# Editing a minibinder against an ACT domain-containing protein

The target is an ACT domain-containing protein from Rhodospirillales.

Target sequence: MTRPLPACATVYCFSILAEAEPGVMPRVLQLFAKRGLVPTRWHSDVTGQGGRELSIDVQVNGLDVAAGDYIARCLRQVFQVETVLTSQKHVGQQHQVQRQR

Starting minibinder: NKLELIMTIKELELFFEEIVKFMKENDVPSVNLEFDKSDYPDKITLLVYGGFVEEFEKIFEKVKEKQ

Backbone model:
């Protein structure tokens, strides 16, 4: 059985703002690794005044909403993490991202 | 081009720590990565994109030396 073959693959996205300290990215990674989750994409930027902020954008396949929300809650408790936002996108229809207004 | 590295999760943690240091020290604004399965169950294939692949490869070798 070669399932599943989704009509539109869903990617759970975490947008994380944190202090630009060397330990933050390992701590974020470990939250996924402890759960047997390997991200598919990871993009980080050093931003802000004097390069003091770190944005971490992580994409993970195969998460349901409950698992993704739980992970986001755990991420908000990580030392030096300031903000965690989540979203979902559909590969192949990327401009179909949920619109709020 | 891209750089392909194969590492354990522990090595990736050390690599991430060194990447942040490198980015701050050299005013490198971003890093862009993809993860893929490895033929080895305890390892991850990391694809590194961008113009700093030689520097990231040196960082990886430093990480391997610590292990």
């Amino acid at each position: 059985m070669t399932r599943p073959l989704p009509a539109c693959a869903t990617v759970y996205c975490f947008s994380i703002l944190a202090e630009a300290e060397p330990g933050v990215m390992p701590r974020v990674l470990q939250l996924f690794a402890k759960r047997g989750l390997v991200p598919t994409r990871w993009h980080s930027d050093v931003t802000g005044q004097g390069g003091r902020e770190l944005s971490i954008d992580v994409q993970v396949n195969g998460l349901d909403v409950a698992a993704g929300d739980y992970i986001a809650r755990c991420l908000r408790q990580v030392f030096q993490v300031e903000t965690v936002l989540t979203s979902q996108k559909h590969v192949g229809q990327q401009h179909q991202v949920q619109r709020q207004r | 081009n891209k750089l392909e590295l194969i590492m354990t999760i522990k090595e990736l943690e050390l690599f991430f720590e060194e990447i942040v240091k490198f980015m701050k020290e050299n005013d490198v604004p971003s890093v862009n990565l993809e993860f893929d399965k490895s033929d080895y169950p305890d390892k991850i294939t990391l694809l590194v994109y961008g113009g700093f692949v030689e520097e990231f490869e040196k960082i990886f070798e430093k990480v391997k030396e610590k292990q």

Every structure and binding outcome here is a computed prediction, with no experimental measurement behind it.

## E to Y at position 34

If the binder is edited from E to Y at position 34, it is predicted to bind less strongly. From the binder's second strand, E34 lies against target R41 and forms a salt bridge with it. Tyrosine still packs there and makes a hydrogen bond, but the charge pairing is gone, which probably explains the loss.

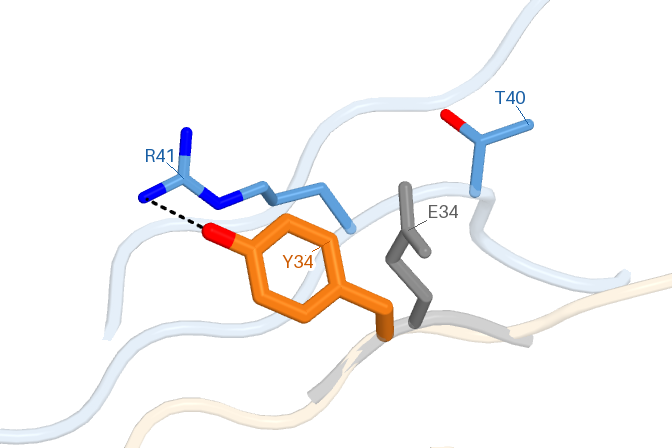
E to Y at position 34, with the old side chain gray, the new one orange, and target T40 and R41 blue. These views use one predicted model apiece and draw its polar contacts as dashes; the discussion ignores those that don't recur across predictions.

## E to D at position 34

Changing E to D at position 34 also impairs predicted binding. The shorter aspartate keeps the salt bridge but no longer packs against target R41. Taken with the tyrosine mutant, this suggests that glutamate's charge and reach both matter.

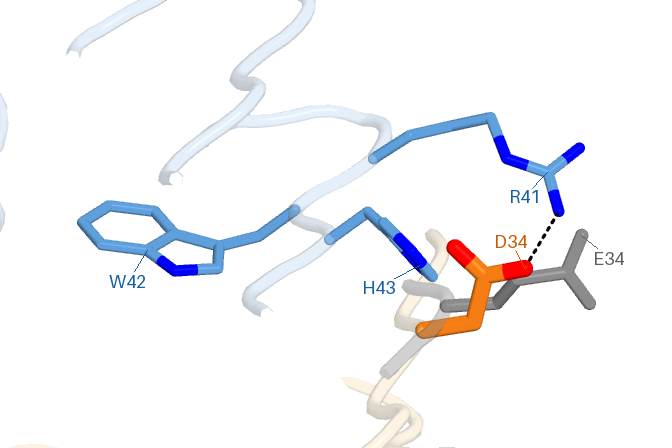
E to D at position 34 beside target R41, W42 and H43, with the old binder overlaid on the new pose.

## L to R at position 12

The edit here is L to R at position 12, and the mutant is predicted to be a far looser binder than the incumbent. L12, on the binder's first helix, rests against target L29. With arginine, no reliable bound arrangement emerges, plausibly because a charge is poorly tolerated against that hydrophobic surface.

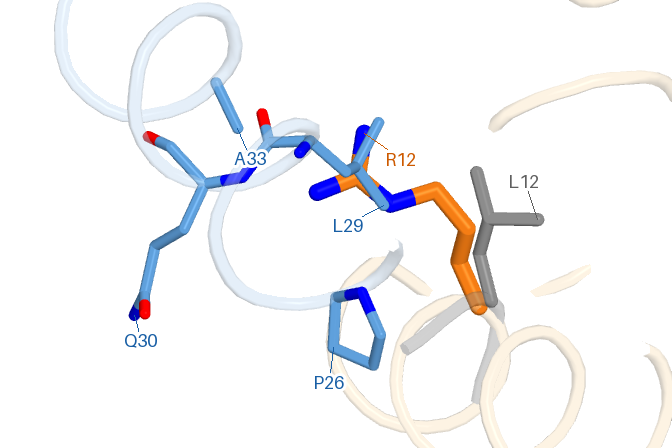
L to R at position 12, overlaid on the earlier design's pose, with target P26, L29, Q30 and A33.

## E to K at position 13

With E to K at position 13, the binder is expected to bind about as strongly. E13 only grazes target P26, L29 and Q30, whereas lysine packs against P26 and Q30 and hydrogen-bonds to the latter. Binder I9 meanwhile leaves target A33. The new contacts bring no net gain, and the incumbent stays.

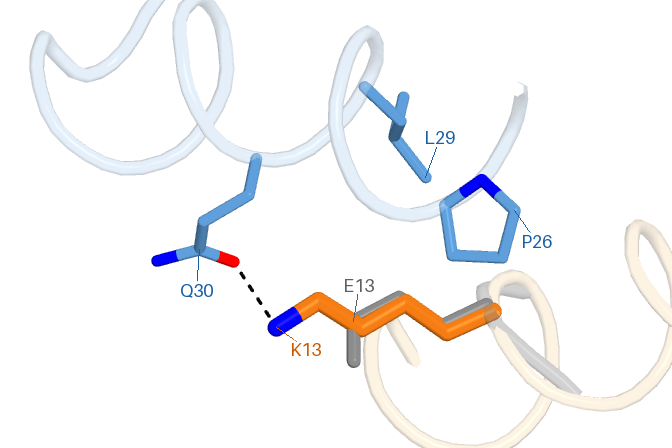
E to K at position 13, with target P26, L29 and Q30.

## I to L at position 9

Swapping I to L at position 9 hardly moves predicted binding. Leucine keeps this helix position's contact with target A33 and also reaches L29. Elsewhere, binder E34 and I44 lose their packing on target R41 and V38, perhaps cancelling the benefit. The edit is not kept.

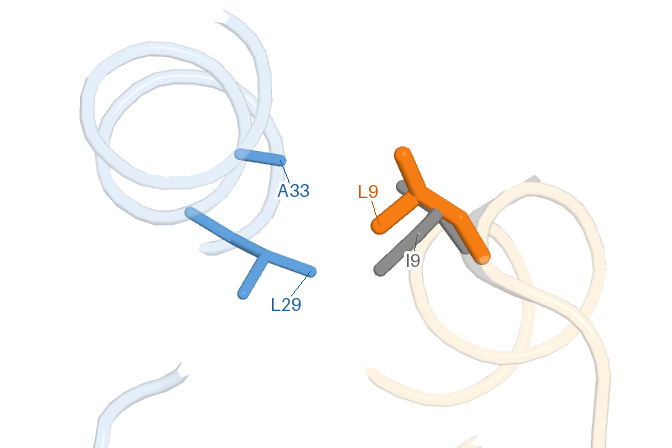
I to L at position 9, with target L29 and A33.

## I to K at position 44

This mutant carries I to K at position 44, and its predicted binding is far weaker than the incumbent's. I44, on the binder's third strand, sits against target V38. Lysine still touches that valine, but likely pays for bringing a charge into nonpolar surroundings. Binder L12 also loses contact with target L29.

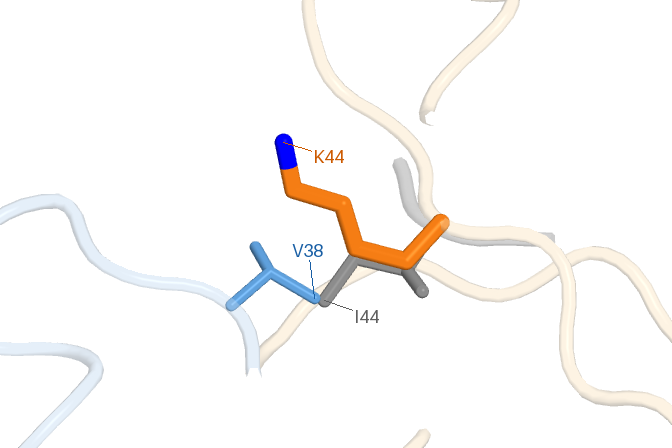
I to K at position 44, with target V38.

## S to K at position 30

Given S to K at position 30, the binder is predicted to bind much less strongly. Lysine retains serine's contact with target D45 and adds a salt bridge. However, binder V31 loses its backbone hydrogen bond to target H43 and its packing on S44, and binder F35 leaves target V38. The long side chain seems to win its charge pair by disturbing the strand pairing.

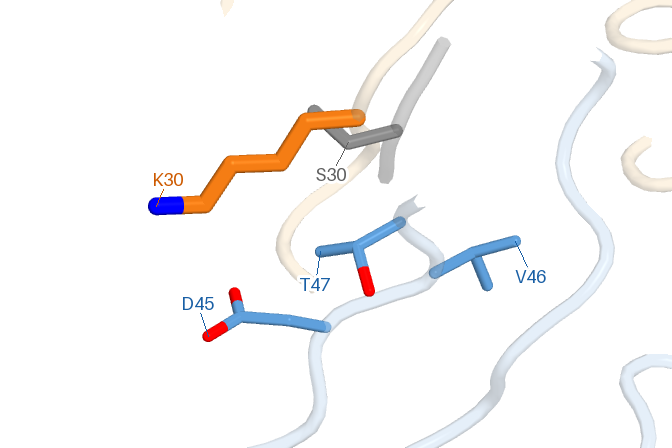
S to K at position 30 beside target D45, V46 and T47, with the old binder overlaid on the new pose.

## L to Y at position 33

Changing L to Y at position 33 weakens modelled binding. Both residues pack against target W42 and pair with its backbone. With tyrosine, though, binder V31 loses its packing on target S44, and binder I9 on target A33. The larger, more polar ring may fit less well here.

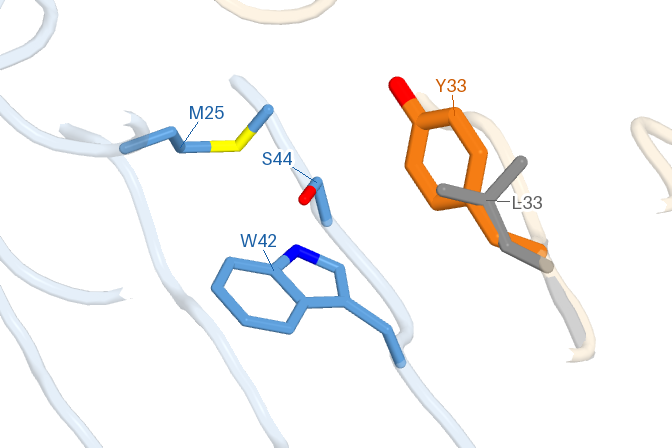
L to Y at position 33, with target M25, W42 and S44.

## I to Q at position 44

The edit is I to Q at position 44, and the result is a looser predicted binder than the incumbent. Contact with target V38 persists, so contacts alone do not explain it. Neutral glutamine costs less than lysine did, consistent with a site that prefers hydrocarbon and particularly dislikes charge.

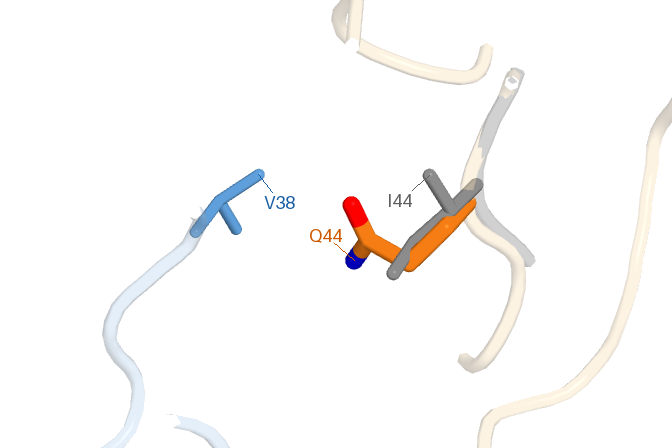
I to Q at position 44, with target V38.

## F to H at position 52

If the binder takes F to H at position 52, it is predicted to bind more strongly, and this mutant becomes the incumbent. Neither residue at this loop position touches the target consistently, and binder I9 even loses contact with target A33. The contacts do not explain the gain, which may arise within the binder's own fold.

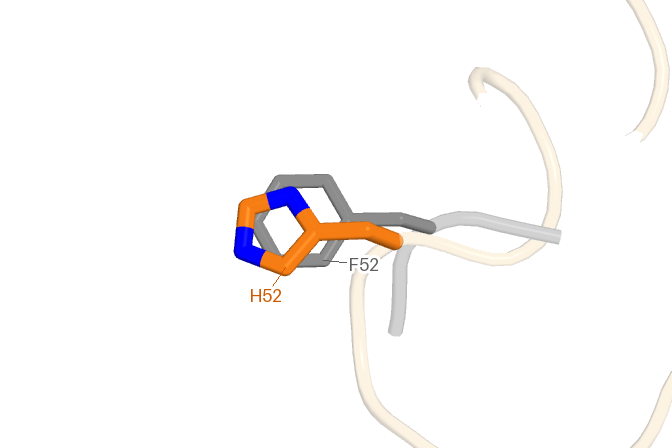
F to H at position 52, with no target residue near enough to draw.

## F to L at position 16

Changing F to L at position 16 impairs predicted binding. From the binder's first helix, F16 spans target M25, P26, L29 and W42, bridging the target's helix and strand. Leucine loses P26 while keeping the rest, so the broad aromatic ring appears to fill this hydrophobic patch better.

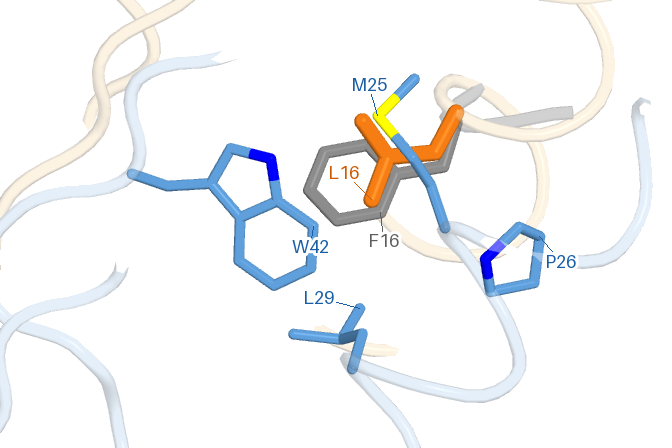
F to L at position 16, with target M25, P26, L29 and W42.

## K to R at position 37

Here the edit is K to R at position 37, giving a tighter predicted binder than the incumbent, which it replaces. Both side chains are positive, and neither makes a persistent target contact from this loop in this comparison. The contacts leave the improvement unexplained.

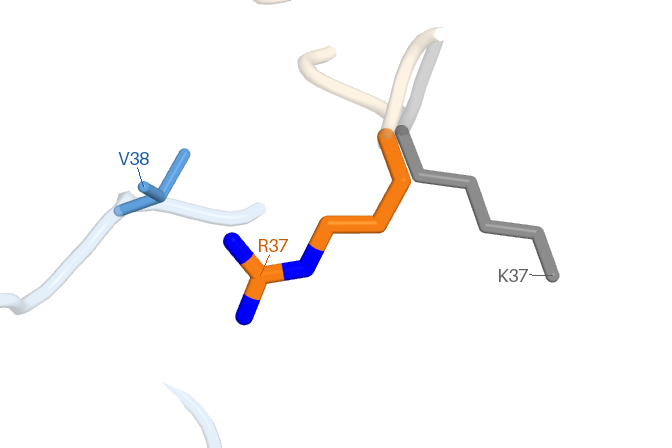
K to R at position 37, with target V38.

## E to L at position 13

With E to L at position 13, the binder is expected to bind more strongly, and the edit is carried forward. In the incumbent, E13 touches and hydrogen-bonds to target Q30. Leucine gives up that bond but packs across P26, L29 and Q30, while binder I19 gains contact with target M25. Since lysine made little difference here, the benefit likely comes from nonpolar coverage of the target's helix.

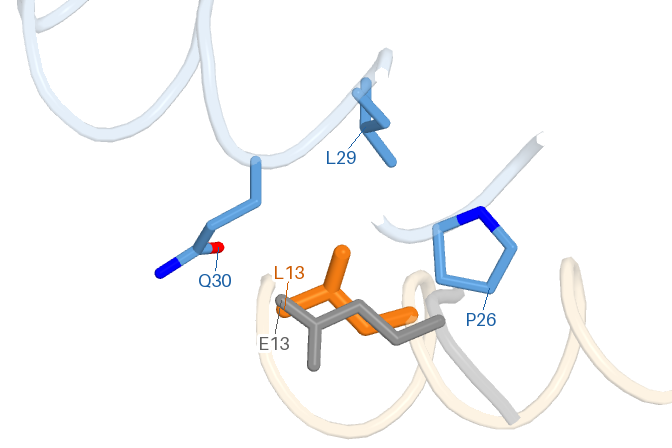
E to L at position 13, with target P26, L29 and Q30.

## V to M at position 20

Changing V to M at position 20 lowers predicted affinity. V20, on the binder's first helix, nestles among target A20, E21, P22, M25 and L54. Methionine loses E21, and binder M23 and V31 lose their packing on target V46 and S44, respectively. The longer side chain may crowd a site suited to valine.

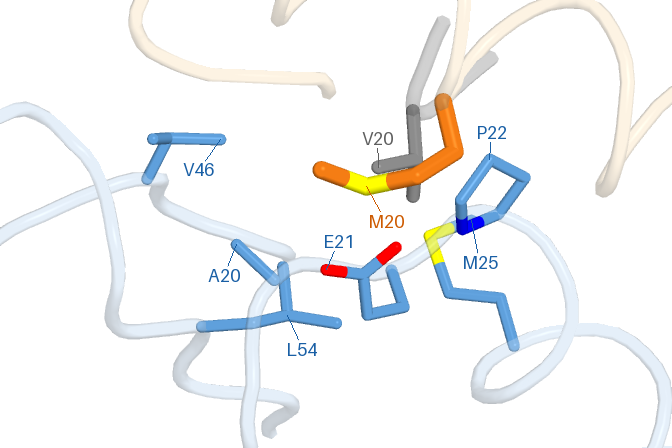
V to M at position 20, with target A20, E21, P22, M25, V46 and L54.

## E to R at position 17

This mutant has E to R at position 17, and is predicted to bind about as tightly as the incumbent. The helix side chain trades contact with target P22 for P26. Neither proline offers a charged partner, which may be why the reversal matters little. E17 stays.

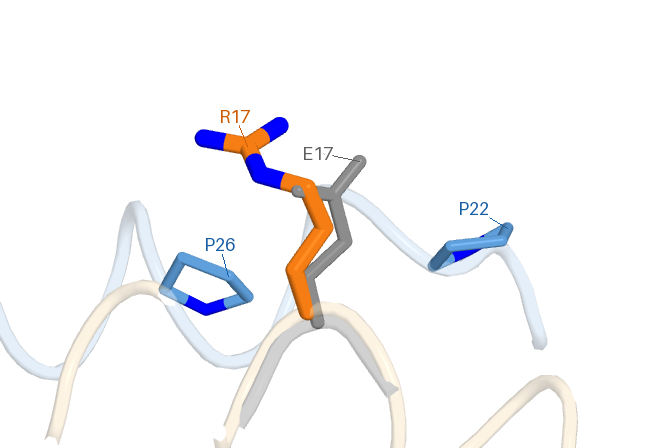
E to R at position 17, with target P22 and P26.

## F to M at position 35

Edited from F to M at position 35, the binder is predicted to bind less strongly. F35, on its second strand, covers target V38, P39, T40 and W42. Methionine preserves the backbone hydrogen bond to T40 but packs only against P39 and W42. Binder R37 gains a hydrogen bond to the backbone of target G36, apparently too little to replace the ring's coverage.

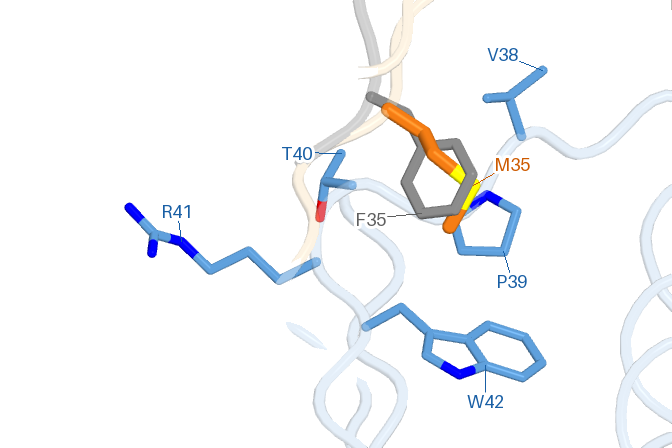
F to M at position 35, with target V38, P39, T40, R41 and W42.

## What this target wants

The best design combines F to H at position 52, K to R at position 37 and E to L at position 13. It is predicted to bind far better than the start, with a confidently modelled interface in which binder R37 does touch target V38.

Final sequence: NKLELIMTIKELLLFFEEIVKFMKENDVPSVNLEFDRSDYPDKITLLVYGGHVEEFEKIFEKVKEKQ

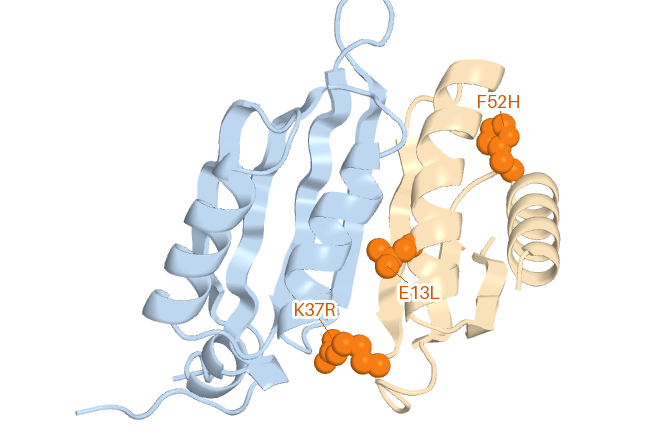
The final complex, with the target pale blue, the binder pale orange and the changed side chains as orange spheres.

The predictions favor a hydrophobic helix face beside a paired strand. On the binder's helix, that means leucines at 12 and 13 against target L29, an aromatic ring at 16 reaching from P26 to W42, and a compact valine at 20. Positions 9 and 17 tolerate the substitutions tried.

Along the strand, binder P29, V31, L33 and F35 pair with the backbone of target V46, S44, W42 and T40. The models prefer a small residue at binder position 30, leucine at 33, glutamate at 34 for target R41, and phenylalanine at 35, with a nonpolar 44 against target V38. H52 and R37 help for unclear reasons.

The predictions argue against positive charge at binder positions 12 and 44, extra bulk at 20 or 33, trimming the rings at 16 or 35, and any salt bridge gained at the expense of the strand pairing.